Engineer: The target is a DUF4826 domain-containing protein, or possibly one domain of it: MEWDDSADFTWCEQQFIAIQSYVEAQQIPHGLICDWPEWYTAPYVGLWVVEDPQDPGYAGHWILAGDSTGTQPQPVPFDHLPAEDLTEPRDAMAAFAKRWAALAAKASKGEAWQGSPVLAGDAATQAKQLARQAQLLAMWANDEELWAED

The starting design is a 79-residue minibinder: DLLSYLEENGNDDGVELFYEARRLRRKLRRKLVQTVDPEERDEIKEEFREEMDELEEEFREVADPEEWEAYLEYRDSSQ

The two are predicted to dock like this:
Amino acid sequence: MEWDDSADFTWCEQQFIAIQSYVEAQQIPHGLICDWPEWYTAPYVGLWVVEDPQDPGYAGHWILAGDSTGTQPQPVPFDHLPAEDLTEPRDAMAAFAKRWAALAAKASKGEAWQGSPVLAGDAATQAKQLARQAQLLAMWANDEELWAED
Amino acid sequence: DLLSYLEENGNDDGVELFYEARRLRRKLRRKLVQTVDPEERDEIKEEFREEMDELEEEFREVADPEEWEAYLEYRDSSQ
């Protein structure tokens, strides 16, 4: 299927709805949930900002918004991180990759994690999946072509 | 910016080529996100560069000298 601007808008709107549900379910402190991504590659993954609840106009958290439909062959799970010094979406992607690599390493040694990202299967399957996903995020963060201006 | 400049000049062919280049870059990104093999990723990037070179040649044919210089500044600042 060939993607066009209409499909991108539709996907981003779908992801925004899913992000609102995710933020509520995870009880993420927030002000404005930004309705358009800082970076995306439809229909696979995008990076959104939710504002700091105490400081309008400043990012509070990054949201990594992946598969909201459950139909993708290699689904990226949802996750979030405090924005802190992560000022650009590429920095956020690298931080998610590092976080997932660390979680996967601990899980391979029997240390479960709580909350996000949520993966299916038993602990051994989850650890392997998260390690593979961490490598994908790192590869994306390191590829200049994904972050070049349009 | 370059798109606005071409629109103000009424260079419809240049505007169309600008949008085609944008579509090619989005296609590149979708392919790269779905491809893990380094050799396949390199092939995807090389094909993209060849396609962009073709669009640049087409743009040079429809751009006046000022538009061409504006494009060169745009390209160099985007590198």

How does it sit on the target?

Analyst: All structures and binding effects here are computed, not measured. Binder helix 2 lays V33 against target T41, Y44, W140 and L146, with L32 also on L146. Around this largely hydrophobic patch, binder R25, R26, R29, R41, K45 and R49 form salt bridges with the target's acidic D5, D8, D143, E145 and D150. This design is our first incumbent, the best so far, and each round mutates the incumbent.

Engineer: What happens with R25M, L32K and V33M?

Analyst: R25 pairs with target E145, while L32 and V33 cover the hydrophobic patch. Together, the mutations are predicted to diminish binding sharply. No reliable bound arrangement emerges, so lost charge pairing and disturbed packing are only possible explanations.

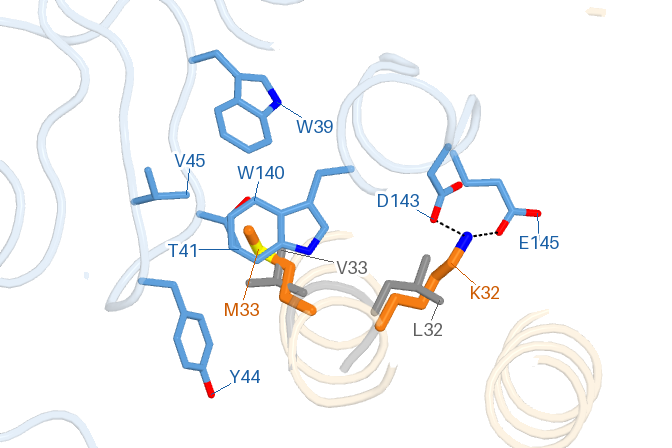
Binder V33M and L32K near target Y44, W140 and E145, with old side chains gray, new ones orange and target residues blue. Each close-up shows one of several predicted models, with close polar atoms joined by dashes; the text follows the consensus of the predictions, so the two can differ.

Engineer: What about R29K alone?

Analyst: R29 rests on target L146, hydrogen-bonds to the A148 backbone and pairs with D150. The predicted effect is positive, and this becomes the incumbent. Lysine keeps those interactions, while binder Y74 loses its hydrogen bond to the target D150 backbone. The contacts don't explain the gain.

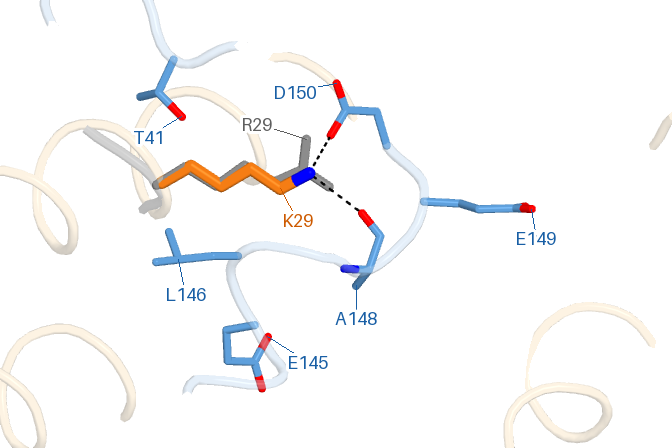
Binder R29K beside target L146, A148 and D150.

Engineer: How do R26Y, K29N and Q34G fare?

Analyst: R26 pairs with target D5 and D150, K29 holds the contacts just described, and Q34 lies against target Y44. The predicted effect is strongly negative. Y26 finds target W3, D8 and Y40, but N29 keeps only target L146, and G34 hardly reaches target Y44. Binder V33 also loses its backbone hydrogen bond to target W140. The lost salt bridges and packing probably outweigh the new contacts.

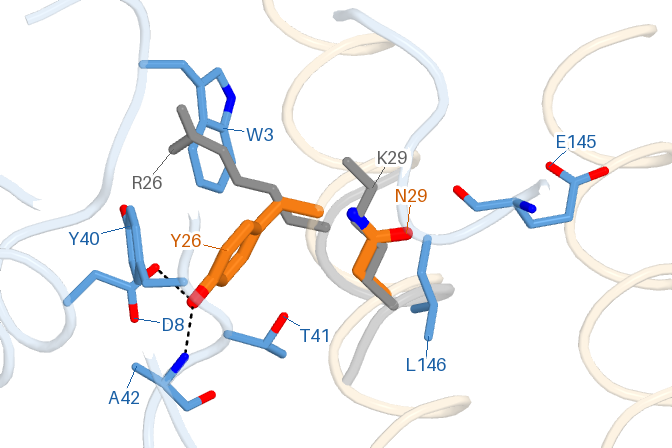
Binder R26Y and K29N near target W3, D8, Y40 and L146.

Engineer: And E20Q, K29R and V33I?

Analyst: E20 has no lasting target contact, K29 pairs with target D150, and V33 sits on the hydrophobic patch. Predicted binding is about the same, so the incumbent stays. R29 keeps lysine's partners, and I33 keeps valine's packing without the backbone hydrogen bond to target W140. Since K29R reverses an earlier gain, another mutation here may be compensating.

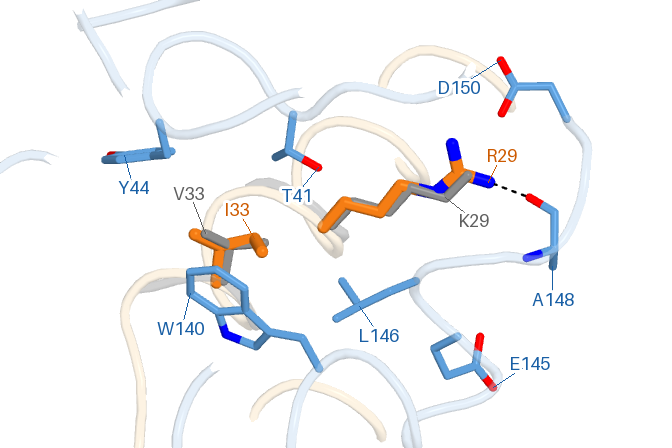
Binder V33I and K29R with target Y44, W140, L146 and D150.

Engineer: What comes of Q34E, K45Y and E58K?

Analyst: Q34 touches target Y44, K45 pairs with target D143 and leans on E145, and E58 has no stable target partner. This set is predicted to diminish binding. E34 adds a hydrogen bond to target Y44, while Y45 replaces the salt bridge to target D143 with a hydrogen bond. Removing a positive charge beside acidic residues is a plausible cost, though it isn't isolated.

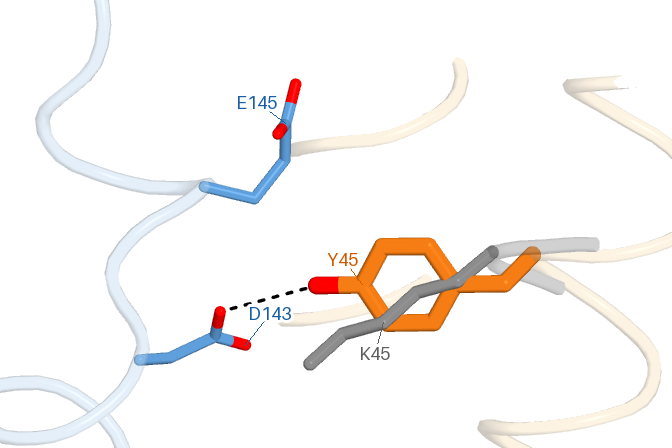
Binder K45Y beside target D143 and E145.

Engineer: Where do R25H, L28I and L32F lead?

Analyst: In the incumbent, those residues rest against target D150, E145 and L146, respectively. The predicted effect is negative and large, and the binder can't be placed with confidence. The reshaped side chains may fit poorly, but there are no dependable contacts to show it.

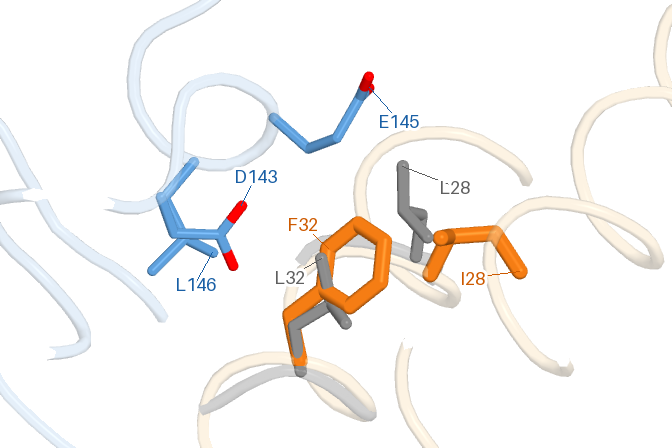
Binder L32F and L28I near target D143, E145 and L146.

Engineer: What does R30F do by itself?

Analyst: R30 lies along target W3, T41 and Y44. Its replacement is predicted to diminish binding greatly. F30 meets target M1, P43 and Y44 instead, and binder R26 loses its salt bridge to target D150. A rigid ring apparently can't stand in for the long, flexible, charged arginine, even among aromatic neighbours.

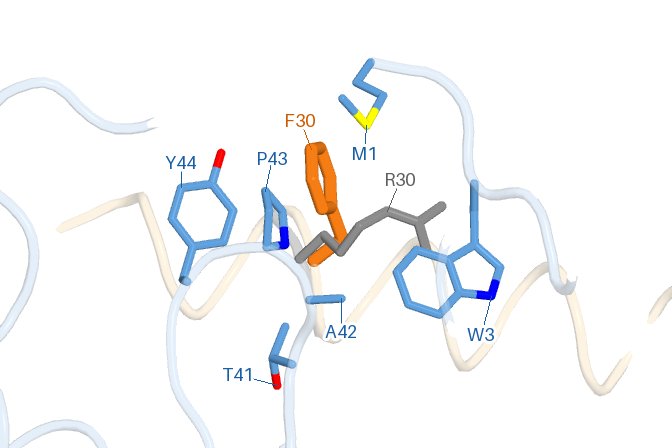
Binder R30F with target M1, W3, T41, P43 and Y44.

Engineer: Suppose V33I and Q34E come together with S77R?

Analyst: V33 occupies the hydrophobic patch, Q34 touches target Y44, and S77 makes no persistent contact. The combination is predicted to boost binding and joins R29K in the incumbent. I33 keeps the packing partners but loses the backbone hydrogen bond to target W140. E34 hydrogen-bonds to target Y44, and R77 has no stable partner. Fuller packing and the new hydrogen bond may both help, but no single mutation can take the credit.

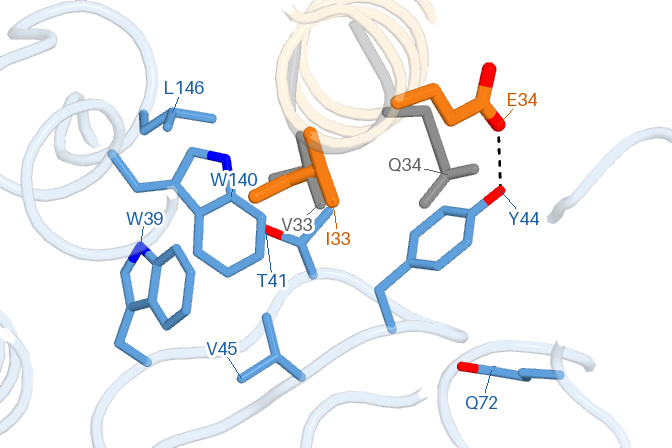
Binder V33I and Q34E against target T41, Y44, W140 and L146.

Engineer: How about Y5L, K27E and D42A?

Analyst: None of the original residues consistently touches the target. The predicted effect is neutral, and the mutations aren't kept. Their replacements also stay out of contact, which probably explains the tolerance.

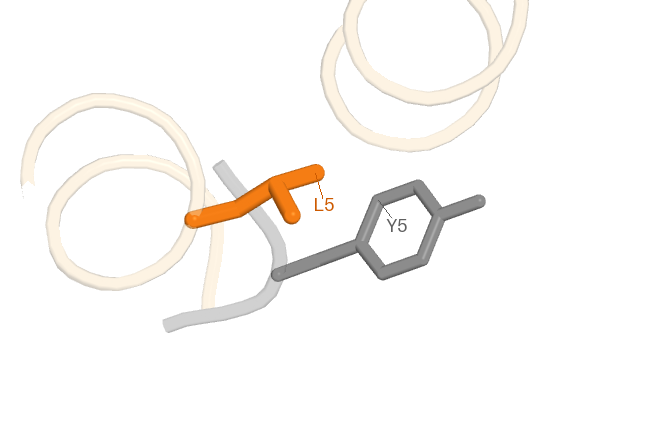
Binder Y5L, with no target residue close enough to draw.

Engineer: What follows from R25K, L32I and T35K?

Analyst: R25 pairs with target E145 and touches D150, L32 rests on target L146, and T35 grazes target M139. Here the predicted effect is negative. K25 lacks the salt bridge, I32 touches target D143 as well as L146, and K35 remains marginal. Binder K45 picks up a bridge to target E145, so lost pairing may not be the whole story. The altered branching at binder position 32 could also matter.

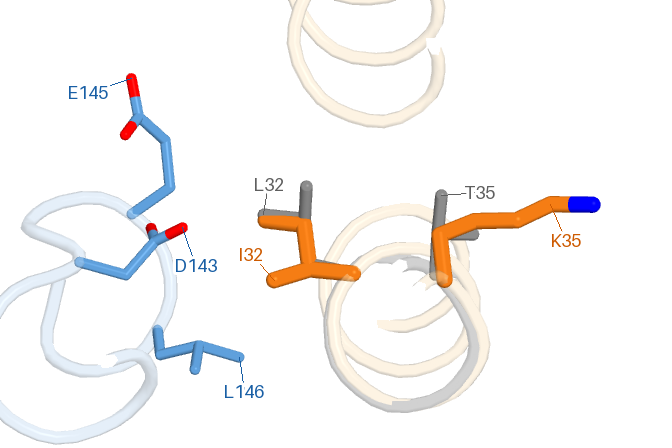
Binder L32I and T35K near target D143, E145 and L146.

Engineer: And a round with E43Q, E46A and E58K?

Analyst: These helix 3 glutamates have no lasting target contacts. Predicted binding is essentially unchanged, so the incumbent stands. The new residues don't engage either, although binder Y74 regains its hydrogen bond to the target D150 backbone. Making the binder more positive outside the interface seems to offer little, despite the acidic target.

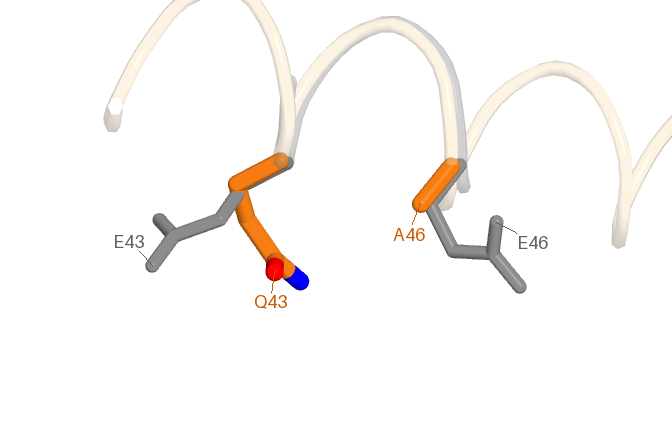
Binder E43Q and E46A, with no target residue near enough to show.

Engineer: What is the result of R30Q, I33V and R41L?

Analyst: R30 touches target W3 and A42, I33 covers the hydrophobic patch, and R41 lies on target M139 while pairing with D143. These mutations are predicted to diminish binding. Q30 hydrogen-bonds to the target A42 backbone but leaves W3, V33 keeps the same partners, and L41 only brushes target M139. The salt bridge from binder position 41 disappears, as does that between binder R26 and target D150. Weaker charge pairing and thinner packing could both contribute.

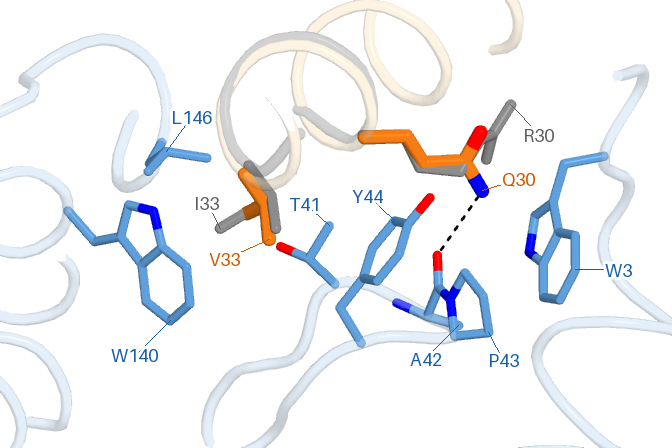
Binder I33V and R30Q with target W3, A42, Y44 and W140.

Engineer: How does I33S compare with the incumbent?

Analyst: I33 nestles against target T41, Y44, W140 and L146. Serine is predicted to diminish binding severely. It hydrogen-bonds to target T41, touches W140 and makes a backbone hydrogen bond to it, but loses Y44 and L146. The likely lesson is that hydrogen bonds can't replace nonpolar bulk on this patch.

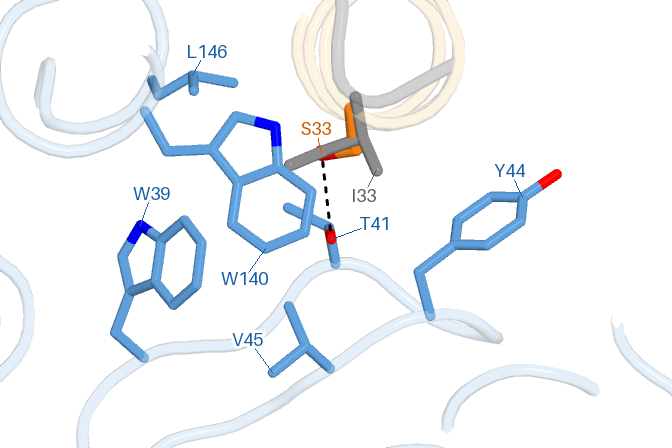
Binder I33S among target T41, Y44, W140 and L146.

Engineer: What about Y74A?

Analyst: In the incumbent, Y74 only skims target D150. Predicted binding holds about level, and tyrosine stays. Alanine makes no stable contact, suggesting that the ring contributes little in this design.

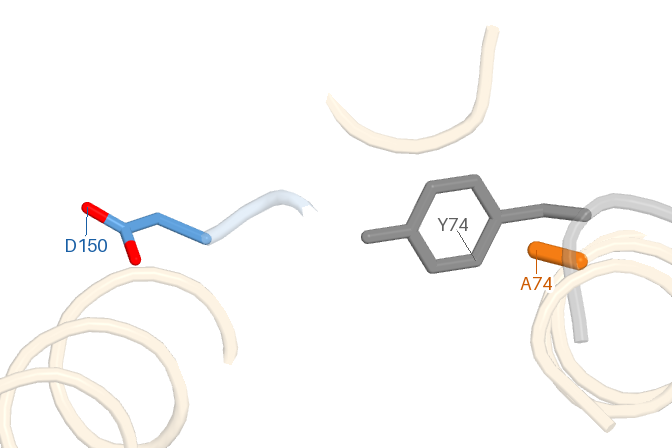
Binder Y74A near target D150.

Engineer: What do D12E, Y19L and A63L do?

Analyst: None of these positions has a regular target partner. The predicted effect is positive, and all are carried into the new incumbent. They still don't engage the target, but binder helix 4 does: Y74 and S78 hydrogen-bond to the backbones of target D150 and E149, respectively, and binder R77 pairs with target E149. The mutations may alter how the helices settle, though which one matters is unresolved.

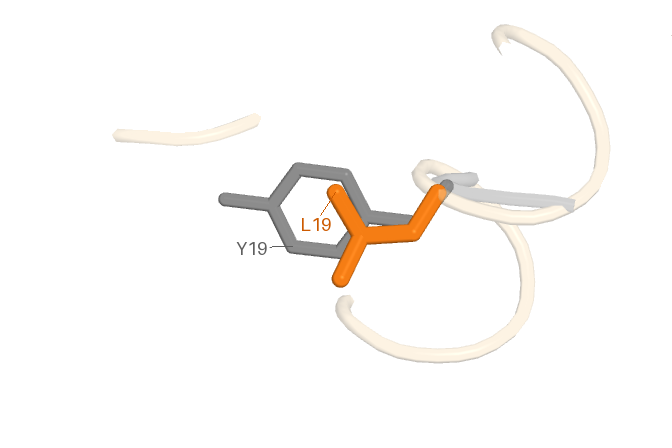
Binder Y19L, with no target residue within drawing range.

Engineer: How does F48M fare?

Analyst: F48, on helix 3, has no sustained target contact. The predicted effect is neutral, leaving the incumbent in place. M48 has none either. Binder R26 and L32 gain packing against target D150 and E145, respectively, without evident benefit.

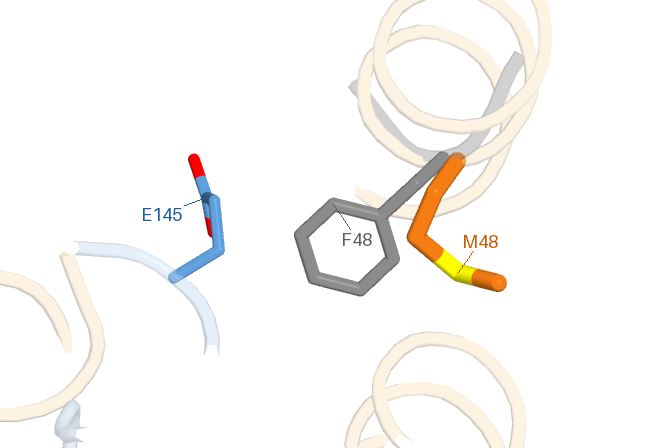
Binder F48M near target E145.

Engineer: And I33M?

Analyst: I33 still contacts target T41, Y44, W140 and L146. Methionine is predicted to diminish binding. It reaches the same residues, while binder R30 loses target A42 and binder L32 gains target E145. The contacts alone don't settle why, but compact, branched isoleucine may fit better than a longer, more flexible chain.

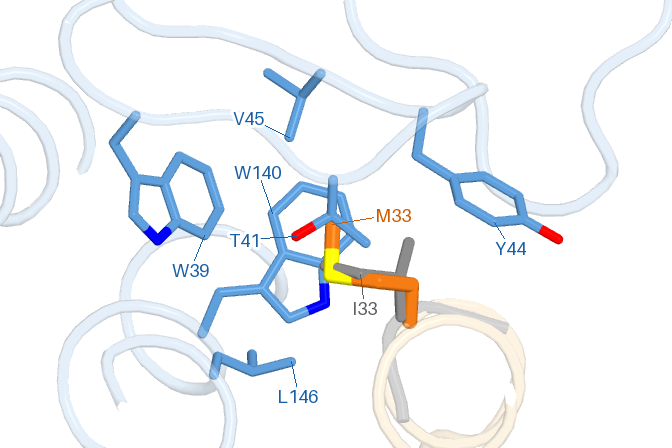
Binder I33M against target T41, Y44, W140 and L146.

Engineer: What happens with F18W, K45Y and E47D?

Analyst: Only K45 engages the target, pairing with its D143 and resting on its E145. The predicted effect is negative. Y45 keeps just the packing. Binder R26 gains contact with target Y40 and D150 but loses its bridge to D5, and binder L28 and L32 lose their packing on target E145 and L146. Both rounds containing K45Y fare worse, which suggests the charge matters, although neither isolates it.

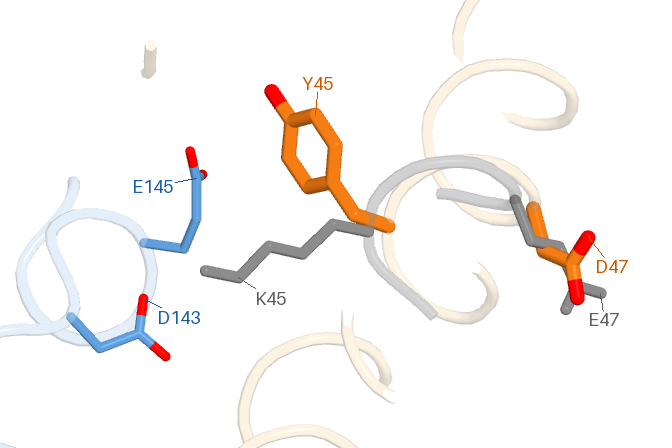
Binder K45Y and E47D near target D143 and E145.

Engineer: Which design is best overall?

Analyst: The incumbent carrying D12E, Y19L, R29K, V33I, Q34E, A63L and S77R. Together these are predicted to boost binding greatly over the start, with a confidently modelled interface. Its sequence is: DLLSYLEENGNEDGVELFLEARRLRRKLKRKLIETVDPEERDEIKEEFREEMDELEEEFREVLDPEEWEAYLEYRDRSQ

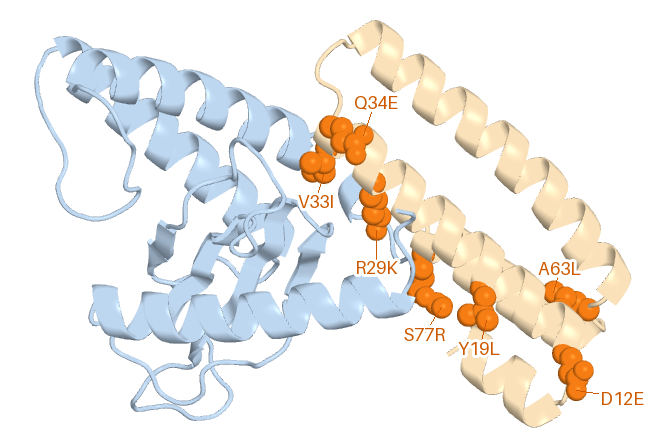
The whole final complex, with the target pale blue, the binder pale orange and side chains that differ from the start as orange spheres.

Engineer: So what does this target want from a binder?

Analyst: The predictions favor a hydrophobic centre surrounded by positive charge. At binder position 33, they favor isoleucine against target T41, Y44, W140 and L146, with valine workable. Beside it, binder L28 and L32 supply packing and E34 hydrogen-bonds to target Y44, though those positions change only in combinations.

Around that centre, they favor lysine over arginine at binder position 29, reaching target D150, and arginine at binder position 30, against target W3. Binder R22 and R26 pair with acidic residues near the target's N-terminus, binder R25 rests on target D150, and binder R41, K45 and R49 serve target D143 and E145. Helix 4 can add contacts with target E149 and D150, apparently helped by mutations outside the interface.

The clearest things to avoid are serine or methionine at binder position 33 and phenylalanine at 30. With less certainty, the predictions also argue against replacing binder R25 or L32, or removing the positive charges at 26, 29, 41 and 45. They favor positive charge where it reaches an acidic partner, and show little return from it elsewhere.